Interviewer: What chemical problem does this site pose?

Designer: The target, a putative transcriptional regulator from Burkholderiales, presents a helix with exposed nonpolar side chains beside an open strand edge. A binder must shield the former from water while hydrogen bonding to the latter. All structures and binding effects here are computed by a model, not measured.

Interviewer: The target sequence is: MSKASKTTRQTAQVHVGSLQDMGKRFVSAWRRAEQGEQVSETHATFLDLETMLATLSPRRLELLKYVRQHGATNTRELAAAIGRDYKNVHQDVAALETSGLLLRDGRKLSAPWDEVQASVALAPVA

The starting 65-residue minibinder is: QSLYEEVRERLRRFRERPEFARIRFTLEGNVVGASLALGRVEDPQSREEVERQIERFAELLKAKQ

Folding the sequences together gives this model.
């Protein structure tokens, strides 16, 4: 029986938190899969806010949007396509790839997310 | 500790009953990325790669407590 009521919209989840927070999400996802659920999730946890804000800059989000819509066969083609300096684009790609928000297969770049959802807790989480 | 043990248990179960999976963990500086696809996946990783990813994550949890 298919999961016909499931939406196909893909969202990458971004948080500021701890390695333990990521671990809890991983175990929870794995348990759901063990129970027969088809699981496909992407999470990026930044260990501090400064790193998250540096990674999710306006230029990097624009780059991510471009790749979502067009893909890119390699970083040099991407830089040329968006009219940016190759060295700077290379750095942006590396940062986004490290966070898992940009995917690479060989030299090909992709970003399958329809949405990047970022949240920042203002009150401490016990 | 407890979370480390839970991840180790998932690794043990995977070794006994491999499933189709695609898992990627990255850690560089202050960023942890995780992607997990289990069940029907279009491009599953080899069993060995899935195990390596889970082991990598378990060791990160142990090192950070």

What does F57Q do?

Designer: Phe57, in the binder's second helix, lies against the target's Leu19, Met22, Gly23 and Phe26. The mutation is strongly disfavored by the calculation, so the start remains the incumbent. No reliable binding arrangement emerges, probably because a polar amide covers this greasy patch poorly.

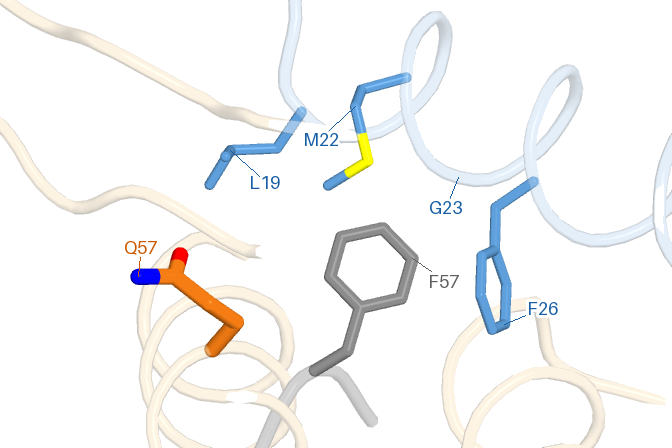
F57Q beside target Leu19, Met22, Gly23 and Phe26, with the old side chain gray, the new one orange and target residues blue. Only one of the repeated predictions is pictured each time, with dashes for its possible hydrogen bonds; the discussion ignores those that don't recur across predictions.

Interviewer: And E28L?

Designer: Glu28, on the binder's first strand, hydrogen bonds to target Thr98. This variant is a poorer predicted binder and is dropped. Its placement is uncertain, but leucine may be unsuited to a spot beside a hydroxyl.

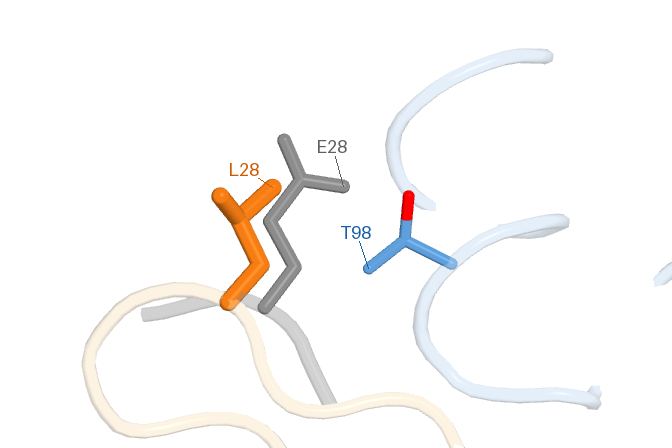
E28L beside target Thr98.

Interviewer: What about E19R?

Designer: Glu19 sits in a binder loop, without lasting contact with the target. The mutation is predicted to improve binding and is carried forward. Arg19 reaches target Glu34, plausibly helped by their opposite charges, while binder Leu36 and Ala37 gain contact with target Val39 and Ser40, respectively.

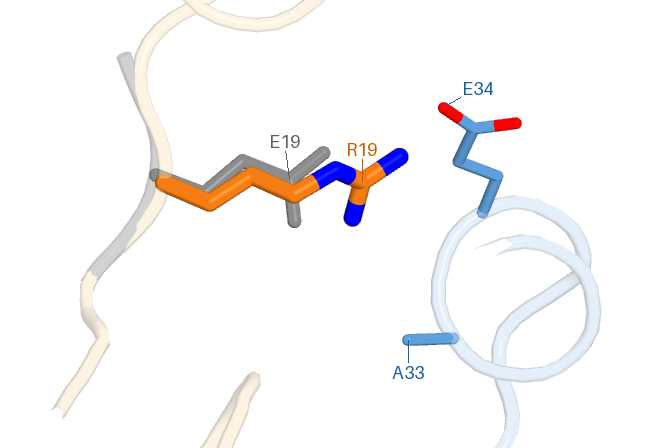
E19R beside target Ala33 and Glu34.

Interviewer: How does R40D fare?

Designer: Arg40, in another binder loop, touches target Gln38 and makes a backbone hydrogen bond to it. The predicted effect is neutral, so the incumbent stays. Aspartate keeps that bond, which suggests the side chain matters little.

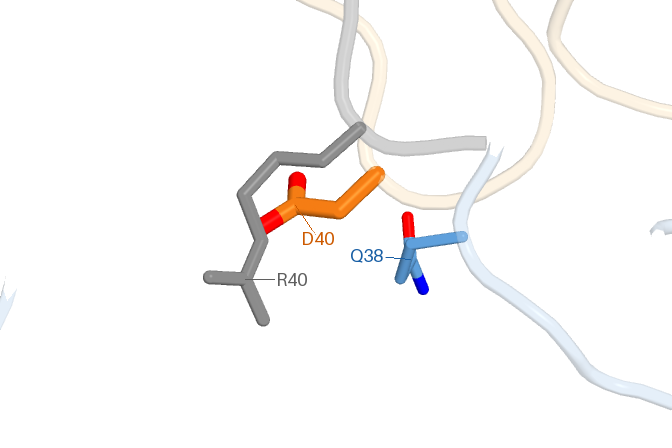
R40D beside target Gln38.

Interviewer: What happens with V32S?

Designer: Val32, on the binder's second strand, nestles against target Leu19 and Met22 and pairs its backbone with Thr45. The predicted effect is strongly negative, and valine stays. The model finds no convincing complex. Serine probably sacrifices both nonpolar contact and valine's preference for strands.

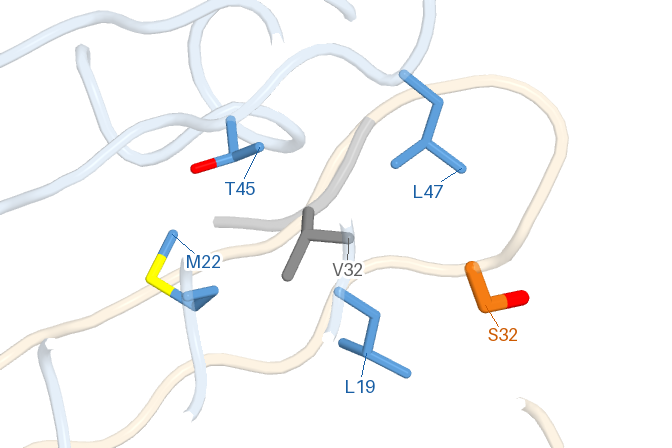
V32S, laid onto the earlier design's pose, beside target Leu19, Met22, Thr45 and Leu47.

Interviewer: And L61I?

Designer: Leu61, in the binder's second helix, meets target Leu19. Predicted binding is essentially unchanged, and leucine is retained. Isoleucine covers the same residue, apparently well enough, though binder Val7 loses touch with target Phe26.

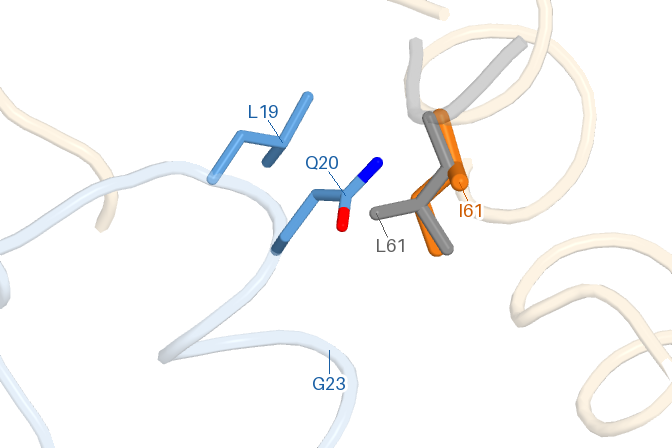
L61I beside target Leu19, Gln20 and Gly23.

Interviewer: What does L3V do?

Designer: Leu3, in the binder's first helix, rests on target Gln20, Gly23 and Lys24. The variant is favored by the calculation and becomes the incumbent. Valine keeps only Gly23 and Lys24. Binder Arg10 shifts its packing from target Glu34 to Phe26, binder Leu38 gains target Val39, and binder Leu36 leaves target Ala29 and Trp30. A shorter side chain may let the helices settle differently.

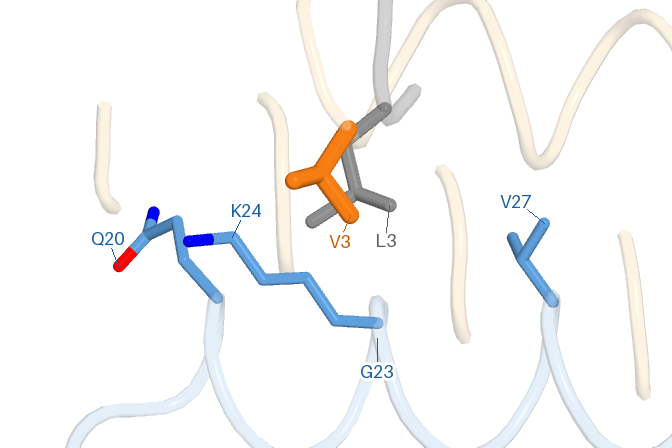
L3V beside target Gln20, Gly23, Lys24 and Val27.

Interviewer: How about E28S?

Designer: In the incumbent, binder Glu28 simply leans on target Thr98. The calculation has no clear preference, so glutamate stays. Serine keeps the contact. Taken with the leucine variant, this suggests polarity matters more here than length or charge.

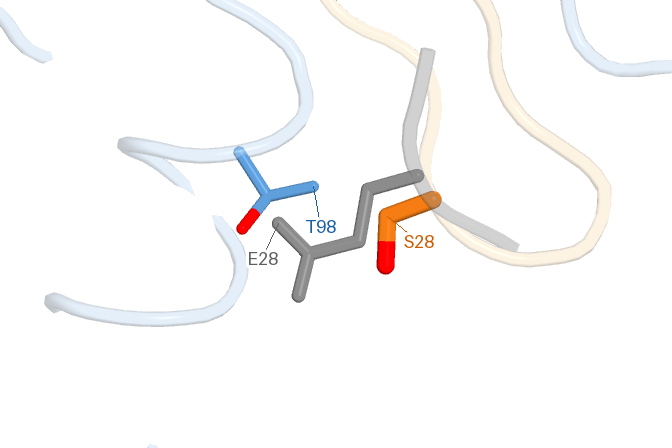
E28S beside target Thr98.

Interviewer: What about R10I, G33V and K64A together?

Designer: In the binder's first helix, Arg10 touches target Phe26 and Trp30 and forms a salt bridge with Glu34, but sits near the like-charged Arg31. Gly33, on the second strand, grazes target Met22, His43 and Ala44. Lys64, in the second helix, contacts target Leu19.

This variant is a better predicted binder, and all three mutations carry forward. Ile10 lies across target Phe26, Val27 and Trp30, Val33 meets target Ala44 and Ser99, and Ala64 hardly reaches the target. Added nonpolar contact may outweigh the lost salt bridge, although neighboring contacts also shift and no single mutation can take the credit.

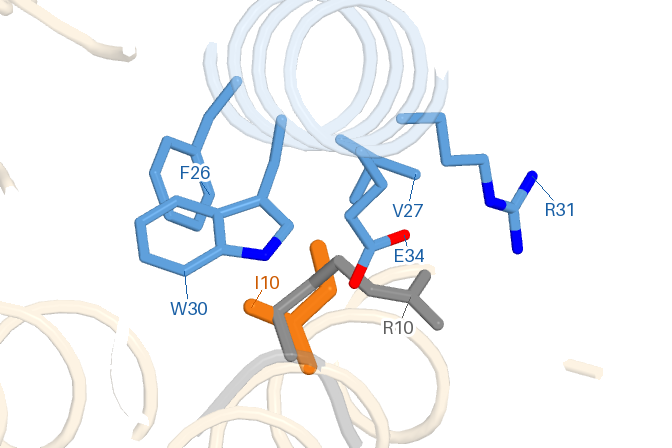
R10I beside target Phe26, Val27, Trp30, Arg31 and Glu34.

Interviewer: And V7L, F14Y and L38K?

Designer: Val7 and Phe14, in the binder's first helix, touch target Phe26 and Trp30, respectively. Leu38, on the second strand, covers target Trp30, Ala33 and Val39. The combination is predicted to impair binding and is set aside. Leu7 and Tyr14 keep their partners, but Lys38 retains only the backbone bond to target Val39, and binder Ile10 and Phe57 lose target Phe26. Placing a charge on a nonpolar patch is a plausible cause, though it is not isolated.

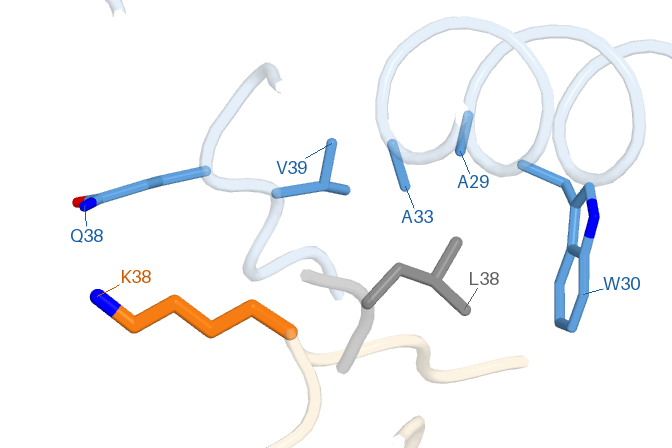
L38K beside target Trp30, Ala33 and Val39.

Interviewer: What do R19L, A34V and G39R do?

Designer: Binder Arg19 contacts target Glu34. Ala34, on the second strand, touches target Met22 and pairs with the His43 backbone, while the binder's loop residue Gly39 skims target Gln38. The predicted effect is negligible, and none is kept. Leu19 turns to target Trp30, Val34 preserves alanine's contacts, and Arg39 hydrogen bonds to the backbone of target Ala33. Binder Arg40 loses its bond to target Gln38, so gains and losses may cancel.

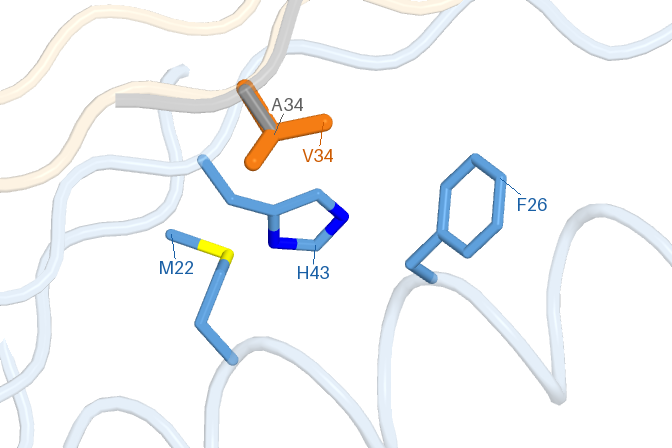
A34V beside target Met22, Phe26 and His43.

Interviewer: How do V7I, V33H and G39S fare?

Designer: Binder Val7 meets target Phe26, binder Val33 meets target Ala44 and Ser99, and binder Gly39 just brushes target Gln38. The variant comes out level with the incumbent, which stays. Ile7 keeps its partner, His33 touches target Thr42, Ser99 and Gly100, and Ser39 bonds to the target backbone at Glu37 and Val39. Perhaps offsetting this, binder Arg40 loses its backbone bond and binder Phe57 leaves target Phe26.

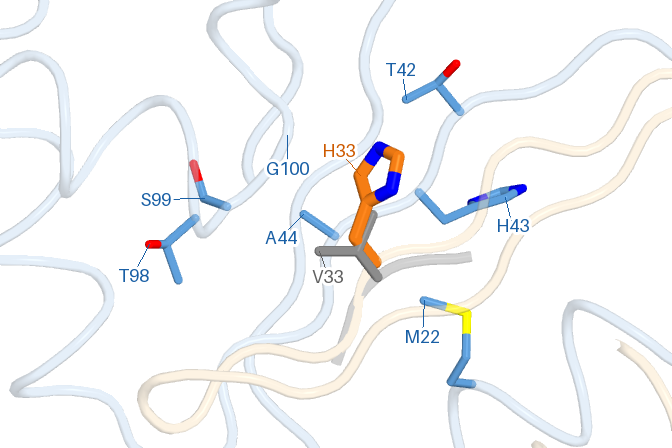
V33H beside target Thr42, Ala44, Ser99 and Gly100.

Interviewer: And V7S, V31L and A34H?

Designer: Binder Val7 and Ala34 rest against target Phe26 and Met22, respectively, and Val31, on the second strand, against target Phe46 and Ser99. Predicted binding is about the same, so the incumbent holds. Ser7 loses steady contact, while Leu31 adds target Ala44 and Thr98, and His34 extends to target Phe26 and His43. The larger strand residues may compensate for the smaller helix residue.

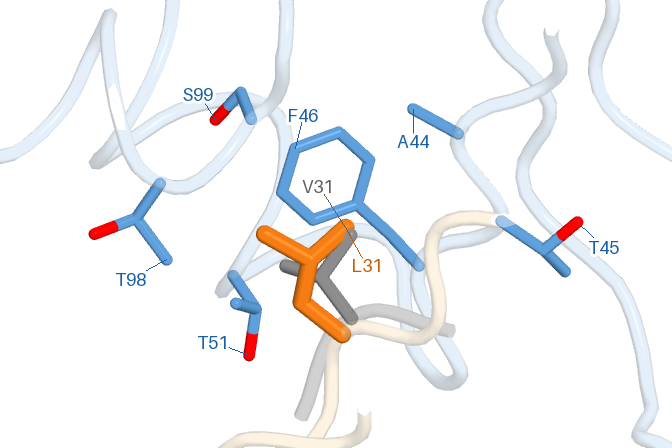
V31L beside target Ala44, Phe46, Thr98 and Ser99.

Interviewer: What about L36V?

Designer: Leu36, on the binder's second strand, touches target Phe26 and pairs with the Glu41 backbone. The mutation is neither favored nor disfavored by the calculation, and is not adopted. Valine preserves both interactions, which probably explains the tolerance.

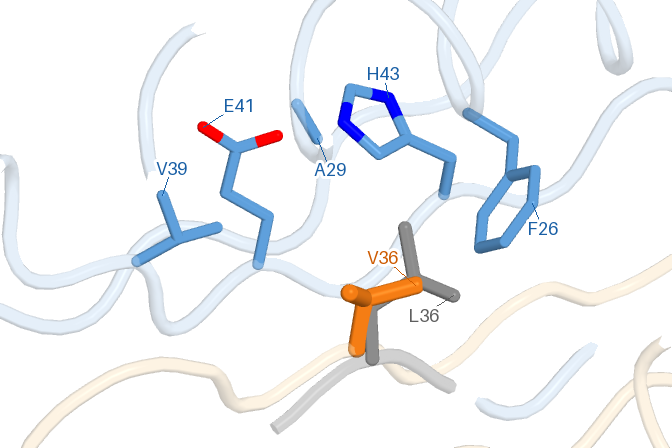
L36V beside target Phe26 and Glu41.

Interviewer: And L36Y?

Designer: It replaces the same leucine, next to target Phe26 and Glu41. The predicted effect is again neutral, and leucine stays. Tyrosine also reaches target Ala29, Val39 and His43 and adds a hydrogen bond to Glu41, while binder Val7 loses target Phe26. The contacts do not clearly explain why this broader coverage brings no gain.

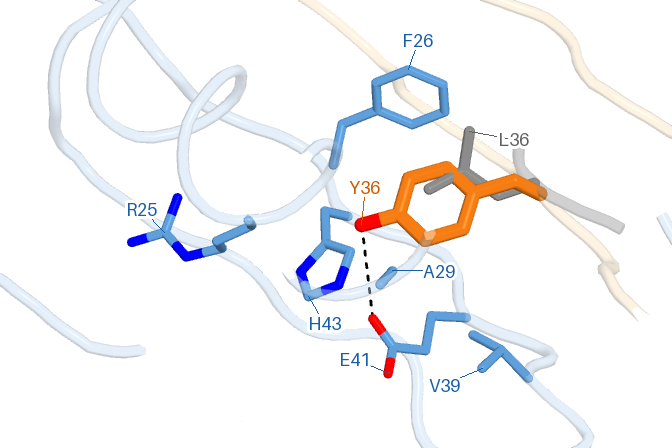
L36Y beside target Phe26, Ala29, Val39, Glu41 and His43.

Interviewer: What does N30D do?

Designer: Asn30, in a binder loop, pairs with the backbone of target Leu47, hydrogen bonds to Asp48 and touches Thr51. The variant is a comparable predicted binder, and asparagine is retained. Aspartate puts a like charge near target Asp48, but the backbone bond survives and may be what matters.

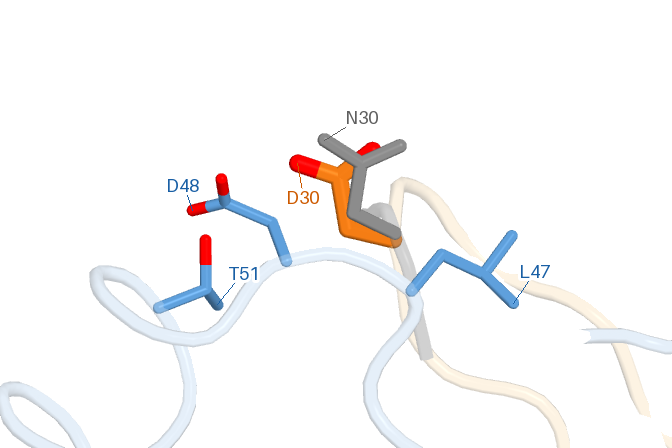
N30D beside target Leu47, Asp48 and Thr51.

Interviewer: Which design ranks highest overall?

Designer: The one carrying L3V, R10I, E19R, G33V and K64A. It is a far better predicted binder than the start, with a confidently modelled interface.

Its sequence is: QSVYEEVREILRRFRERPRFARIRFTLEGNVVVASLALGRVEDPQSREEVERQIERFAELLKAAQ

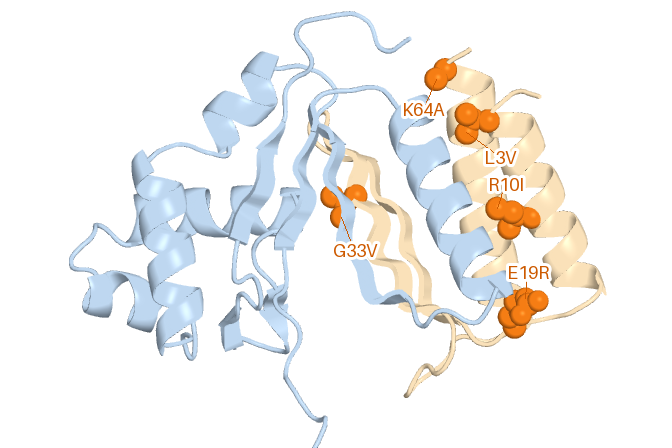
The final complex, with the target pale blue, the binder pale orange and side chains that differ from the start as orange spheres.

Interviewer: What does this target want from a binder?

Designer: The predictions favor backbone pairing from binder positions 30, 32, 34, 36 and 38 along the target's strand edge, together with nonpolar cover for its helix. Binder Phe57 and Val32 have the clearest support: an aromatic ring over target Met22 and Phe26, and a branched hydrophobe against target Leu19 and Met22.

They also favor a compact valine at binder position 3 and arginine at 19, near target Glu34. Hydrophobic residues at binder positions 10, 33 and 38 appear suitable, on evidence from combined mutations only. Binder positions 36 and 61 accept the other hydrophobic or aromatic residues tried, and 30 and 40 tolerate aspartate.

The predictions argue against polar replacements at binder positions 32 and 57, leucine at 28 and possibly lysine at 38. Extra contacts alone do not ensure better predicted binding.